Designing a minibinder against a PadR family regulator

The starting design is a 63-residue minibinder that lays two helices against helices and loops of its target, a DNA-binding transcriptional regulator of the PadR family. All structures and binding outcomes here are computed predictions, not measurements.

Target sequence: MLELSILGFLYEEPLHGYELKARIQALSGHIRPVSDGALYPAIARLVKAALLEQRTEPGSGAAHRRILSLTETGRTELLARLRNPKDTEITDGQRFFTLLAFLRHLPDRAEQAAVLRRRQSFLDTPSSFFYRDGEPVRAEEAPDVFRQGMLRIARATGAEERAWLDEAIRGLES

Starting design: GKTVEELDAEDDRLHSALYKAFVALQELRKAAGGKYEKQITEMLMMPKAMMEMINARMAERNQ

On the binder's first helix, His15 and Tyr19 rest against target Asp87 and Thr91, Phe22 meets target Phe122 and Thr125, and Gln26 hydrogen-bonds to the backbone of target Ser121. On its second helix, Thr41, Leu44, Met45, Lys48 and Met51 line the target stretch from Phe122 to Tyr131, while Asn55 hydrogen-bonds to target Thr91. Every substitution is made in the binder, on the best design so far, called the current lead.

1. How does the Gln39 to Glu mutant bind compared with the starting design? It is predicted to bind far more weakly and is set aside. Gln39, on the second helix, has no stable target contact, and the mutant cannot be placed reliably, so contacts do not explain the loss.

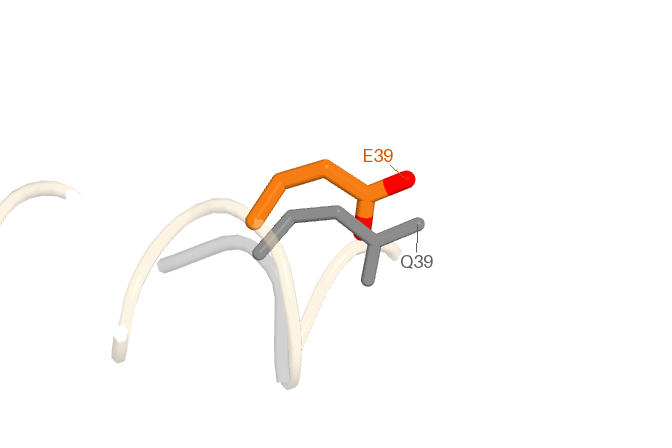
Gln39 (gray) to Glu (orange), overlaid on the earlier pose, with no target residue (blue in other views) near enough to draw. In every panel, a dashed line is a polar contact in that particular model; the text follows the consensus of the predictions, so the two can differ.

2. Does binding drop when Met46 changes to Glu? No, predicted binding climbs, and this mutant becomes the current lead. Neither side chain at this second-helix position engages the target, leaving the gain unexplained.

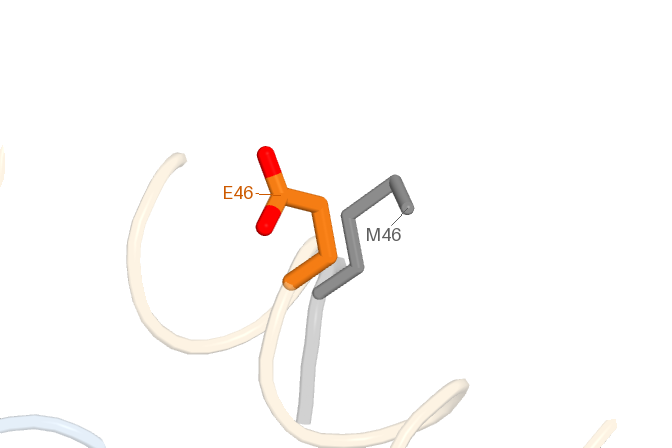
Met46 to Glu, with no target residue close enough to show.

3. Are Met45 to Thr and Ala49 to His together positive, negative or null for affinity? Negative, by prediction, so neither is kept. On the second helix, His49 gains a hydrogen bond to target Ser128, which alanine only grazes. However, Met45 lies across target Pro126, Ser128 and Tyr131, whereas the short threonine just brushes Pro126. The lost packing may outweigh the new bond.

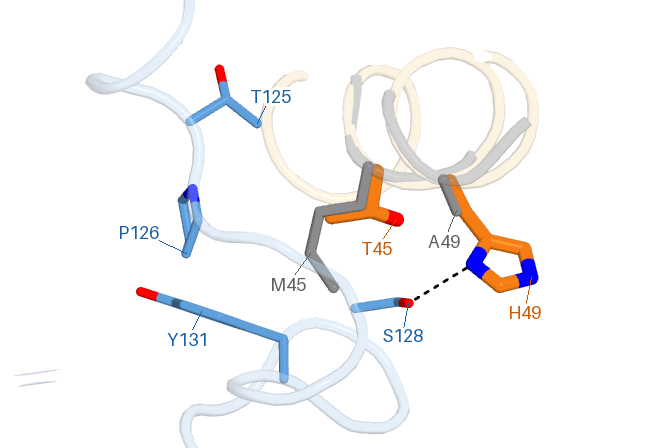
Met45 to Thr and Ala49 to His, beside target Pro126, Ser128 and Tyr131.

4. Do His15 to Tyr and Tyr19 to Gln cost any binding? Yes, much of the predicted binding is lost, and the current lead stands. His15 nestles against target Asp87, Thr88 and Thr91 and hydrogen-bonds to Thr91, with Tyr19 alongside. The mutant has no dependable pose, but a bulkier ring at 15 or a missing ring at 19 could spoil this fit.

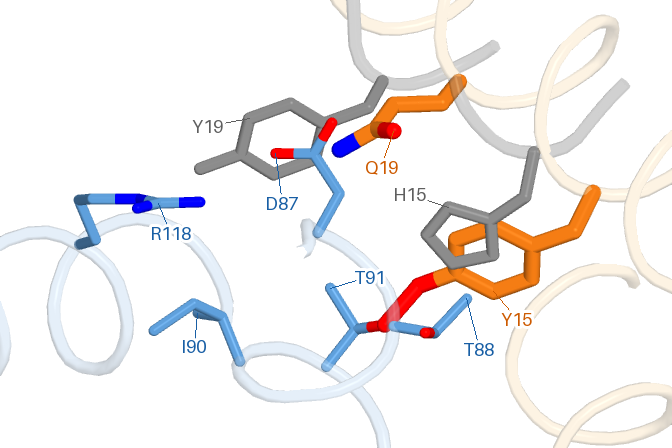
His15 to Tyr and Tyr19 to Gln, beside target Asp87, Thr88 and Thr91.

5. How does a mutant with His15 to Tyr, Leu44 to Met and Met51 to Leu compare with the current lead? Its modelled binding is far weaker, and it is discarded. In the current lead, these positions touch the target around Thr91, Thr125 and Phe122, respectively. The mutant's placement is uncertain. His15 to Tyr recurs here and is a suspect, though it is not isolated.

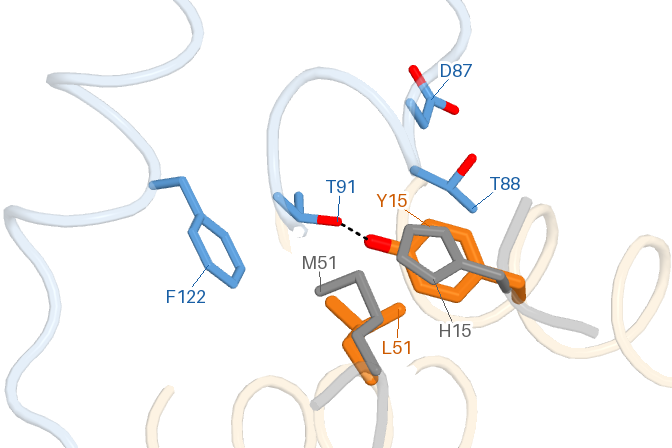
His15 to Tyr and Met51 to Leu, with target Asp87, Thr88, Thr91 and Phe122.

6. Does binding fall with Asp12 to Glu and Ala31 to Arg? No, it is predicted to rise, and both first-helix substitutions join the current lead. Asp12 only skims target Lys86 and Thr88. Glu12 sits against Thr88, hydrogen-bonds to it and forms a salt bridge with target Arg95. Its extra methylene plausibly brings the negative charge within reach. Position 31 stays off the interface, although a contribution from it cannot be excluded.

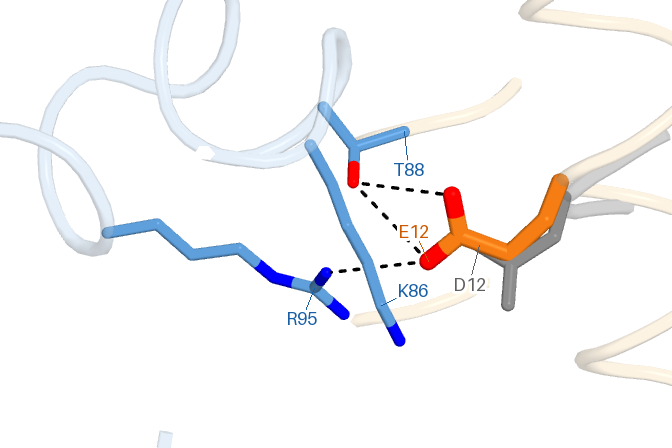
Asp12 to Glu, with target Lys86, Thr88 and Arg95.

7. How do Ala24 to Gln, Glu37 to Asp and Thr41 to Asn rate for affinity? Strongly negative in the prediction, so none is carried forward. Positions 24 and 37 make no lasting target contact before or after. Thr41 leans on target Pro126, and Asn41 loses that contact, perhaps because a polar amide suits the proline ring less than threonine's methyl group does.

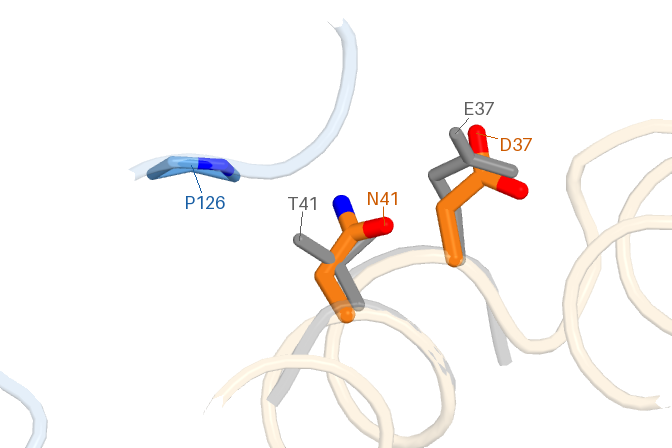
Thr41 to Asn and Glu37 to Asp, with target Pro126.

8. Is there a cost to Glu12 to Asp, His15 to Phe and Leu44 to Ile? Yes, a large predicted one, and the mutant is dropped. No reliable pose emerges. Shortening residue 12 may break the salt bridge to target Arg95, phenylalanine cannot supply histidine's hydrogen bond to target Thr91, and isoleucine may fit differently against target Thr125.

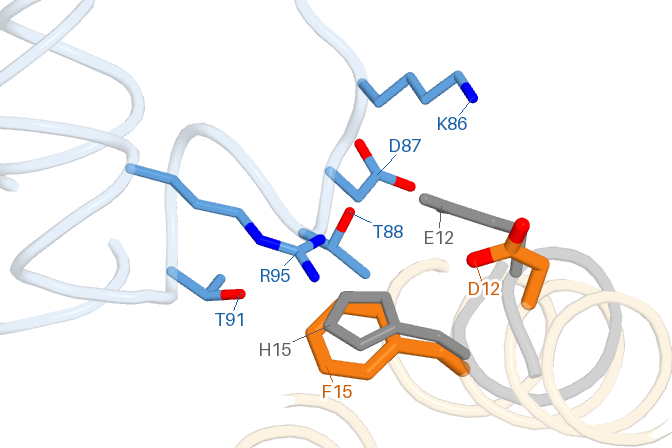
His15 to Phe and Glu12 to Asp, with target Thr88, Thr91 and Arg95.

9. How does the mutant with Ala21 to Glu and Glu37 to Asp bind? It is predicted to bind about as well as the current lead, which stays. Neither position, one on each helix, holds on to the target in either form. Asp37 therefore looks a less likely cause of the loss in mutant 7.

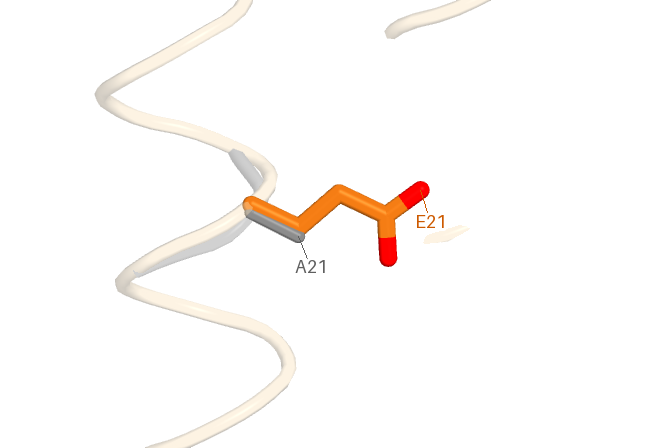
Ala21 to Glu, with no target residue within drawing range.

10. Does binding drop with Ala21 to Glu and Ala24 to Gln? No, computed binding holds roughly steady, and the current lead is unchanged. Both first-helix sites remain clear of the target, which may be why longer polar side chains are tolerated. By elimination, Thr41 to Asn becomes the main suspect in mutant 7.

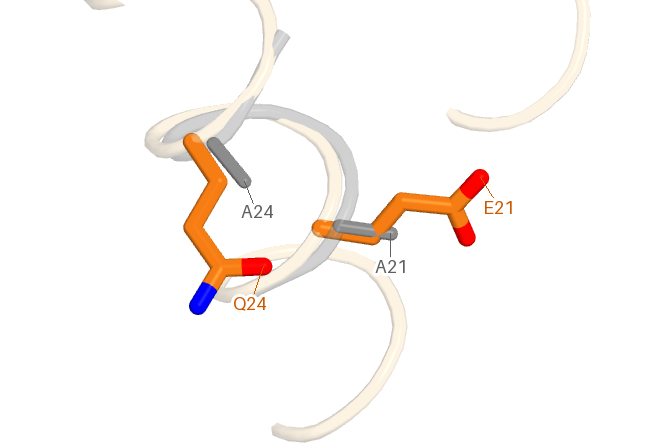
Ala21 to Glu and Ala24 to Gln, with no target residue near enough to appear.

11. Are His15 to Ser, Met51 to Leu and Asn62 to Glu positive, negative or null for affinity? Heavily negative, as modelled, and none is retained. The mutant cannot be positioned with confidence. Serine is probably too small to replace histidine around target Thr91, and leucine may not match methionine against target Phe122. Asn62, near the binder's end, has no regular contact to lose.

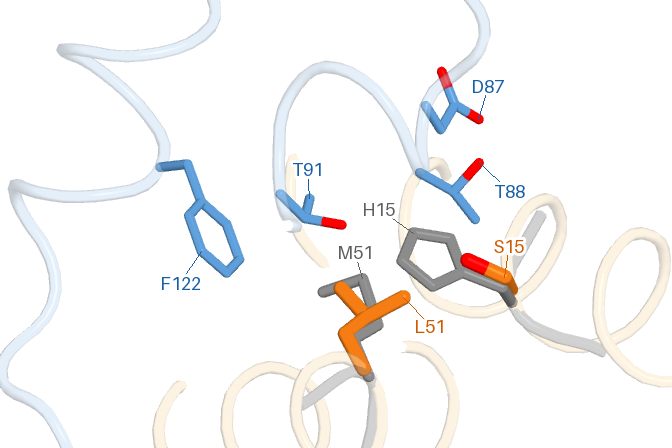
His15 to Ser and Met51 to Leu, overlaid on the earlier pose, with target Thr88, Thr91 and Phe122.

12. Does Ala21 to Glu alone cost anything? No, predicted binding is about the same, and the current lead remains. Neither side chain engages the target, consistent with a site that readily accepts a charge.

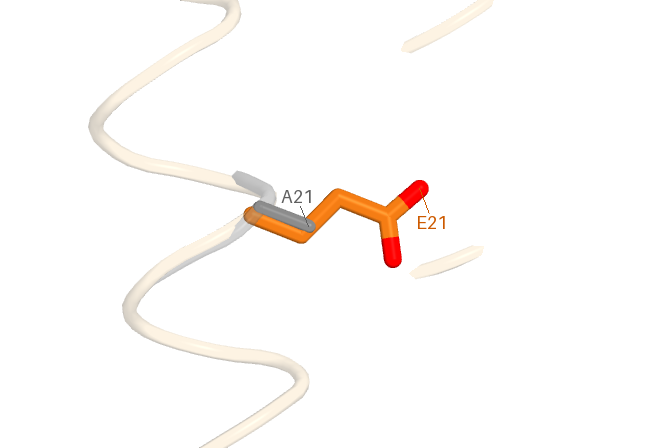
Ala21 to Glu, with no target residue close enough to draw.

13. How does a mutant with Ala21 to Glu, Gln39 to Glu and Pro47 to Leu compare? It is predicted to bind more tightly and becomes the current lead. None of these positions contacts the target steadily, before or after, but binder Met45 picks up packing against target Pro126, a contact also seen in the starting design. Glu21 alone is neutral and Glu39 is harmful in the starting design, which points toward Leu47. Proline disrupts helical hydrogen bonding, so replacing it may steady the second helix, although no mutant tests this separately.

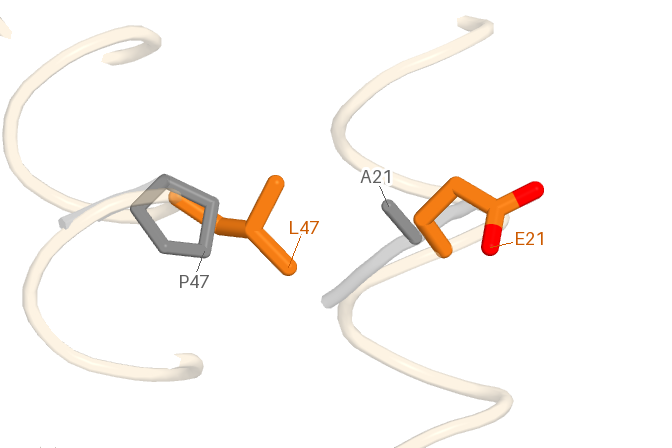
Ala21 to Glu and Pro47 to Leu, with no target residue in drawing range.

14. Does binding fall with Tyr19 to Lys and Leu44 to Gln? Yes, predicted binding falls sharply, and both are rejected. The pose is uncertain. Lysine removes the flat ring lying against target Asp87 and Thr91, while glutamine replaces the nonpolar partner of target Thr125, and either could be responsible.

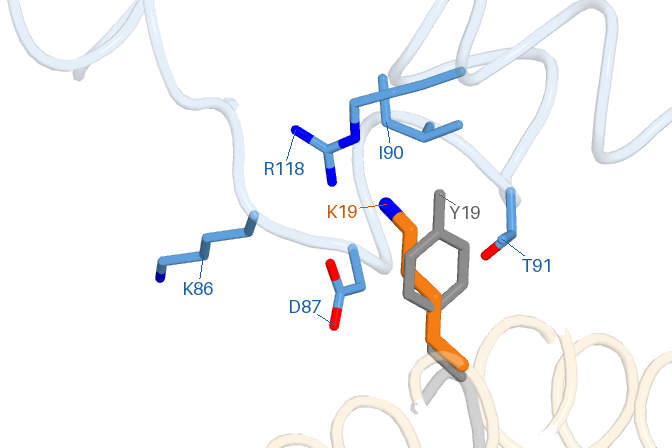
Tyr19 to Lys, overlaid on the earlier pose, with target Asp87, Thr91 and Arg118.

15. How do Phe22 to Tyr and Met45 to Ile rate for affinity? Negative, the prediction says, so the current lead stands. Tyr22 keeps the ring's contacts with target Phe122 and Thr125 and adds hydrogen bonds to the Phe122 backbone and to Thr125. Ile45 still meets target Ser128 and Tyr131 but loses Pro126. As in mutant 3, added hydrogen bonds may not make up for a shorter side chain at 45.

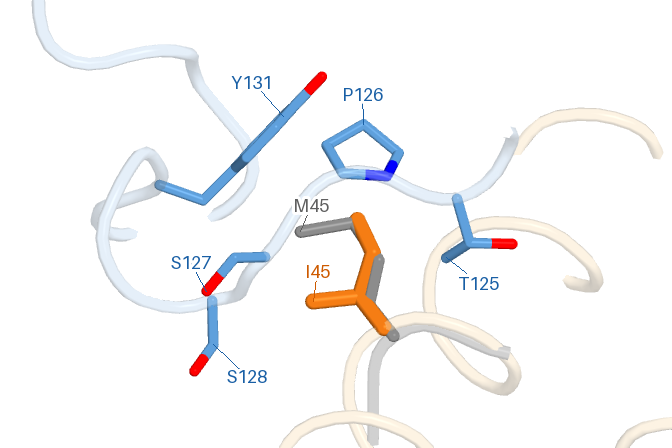
Met45 to Ile, with target Pro126, Ser128 and Tyr131.

16. Do Val23 to Gln, Ala24 to Gln and Glu39 to Gln cost any binding? No, modelled binding is about level, and the current lead is kept. All three positions lack persistent target contacts in either form. The result suggests that Glu39 is not essential to the gain in mutant 13.

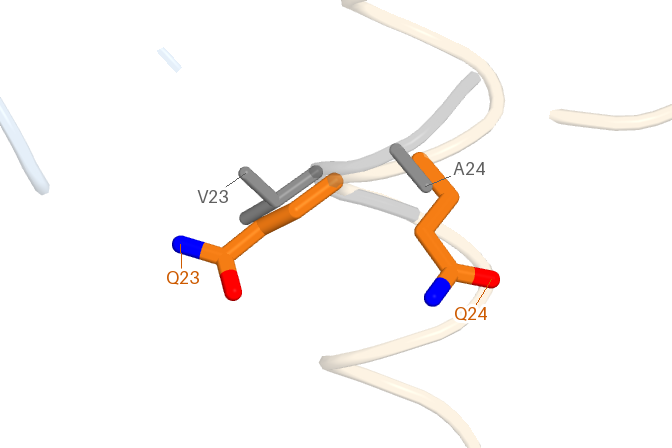
Val23 to Gln and Ala24 to Gln, with no target residue near enough to show.

17. How does the mutant with Tyr19 to Arg and Leu44 to His bind? Far more weakly than the current lead, by prediction, and it is set aside. Arg19 still touches target Asp87 but loses Thr91 and brings a positive charge near target Arg118, probably causing repulsion. His44 keeps the contact with target Thr125, though its greater polarity could also matter.

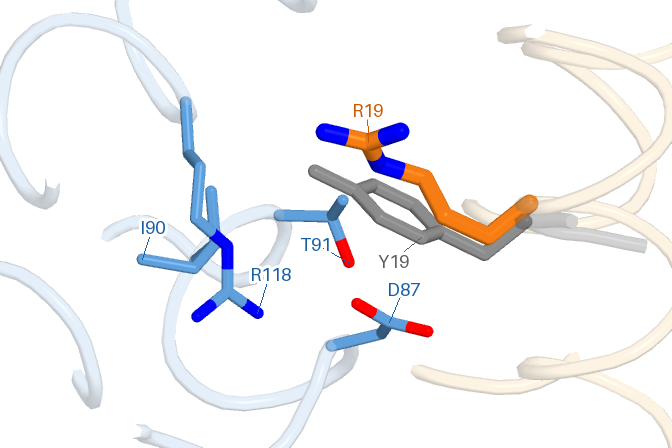
Tyr19 to Arg, with target Asp87, Ile90, Thr91 and Arg118.

18. Is any binding lost with Tyr19 to Glu? Yes, the predicted loss is large, and tyrosine stays. This lone substitution shows that position 19 matters in itself. Without a trustworthy pose the reason is an inference: glutamate lacks the ring that covers target Asp87 and Thr91, and Asp87 may repel it.

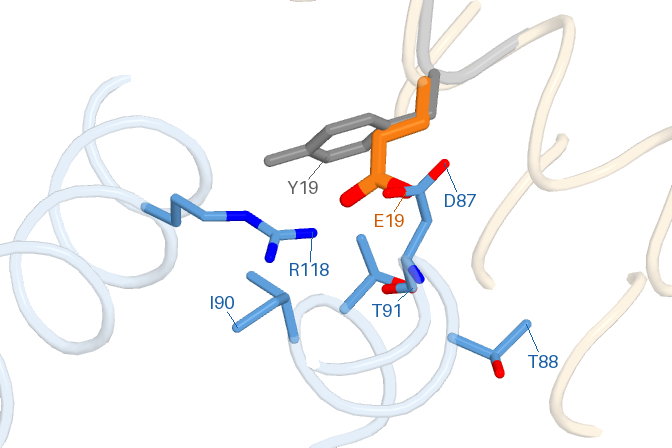
Tyr19 to Glu, overlaid on the earlier pose, with target Asp87, Thr91 and Arg118.

The best design overall is mutant 13, which has a confidently modelled interface and is predicted to bind far better than the starting design. It carries Asp12 to Glu, Ala21 to Glu, Ala31 to Arg, Gln39 to Glu, Met46 to Glu and Pro47 to Leu.

Final design: GKTVEELDAEDERLHSALYKEFVALQELRKRAGGKYEKEITEMLMELKAMMEMINARMAERNQ

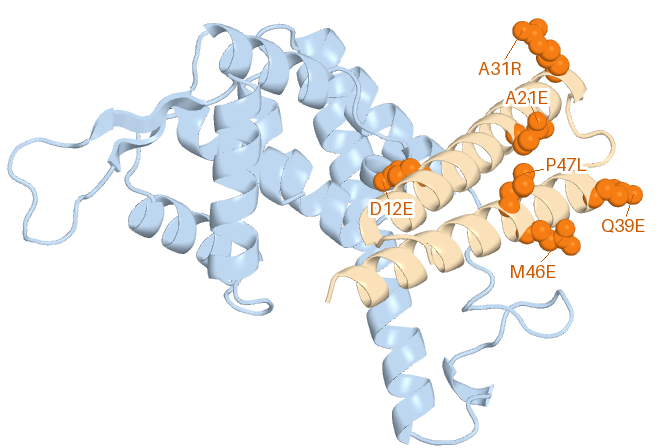
The whole final complex, with the target pale blue, the binder pale orange and side chains that differ from the start as orange spheres.

The predictions favor a binder that covers two patches on this target. Around target Asp87 to Arg95, they favor a glutamate at binder position 12 to reach Arg95, histidine at 15 to combine packing with a hydrogen bond to Thr91, and the tyrosine ring at 19, supported by binder Asn55. Along target Ser121 to Tyr131, they favor nonpolar packing from binder Phe22, Leu44, Met51 and the long, flexible Met45. Binder Gln26 and Lys48 add hydrogen bonds to the target backbone, though neither they nor Asn55 are varied. Away from the interface, the favored second helix carries Glu46 and probably benefits from having no proline at 47.

The predictions argue against a charge at binder position 19. On the less direct evidence of combined substitutions, they also discourage replacing His15 or Leu44, shortening Met45, or putting asparagine at 41. Extra hydrogen bonds do not appear to pay when packing against target Pro126 is given up in the same mutant.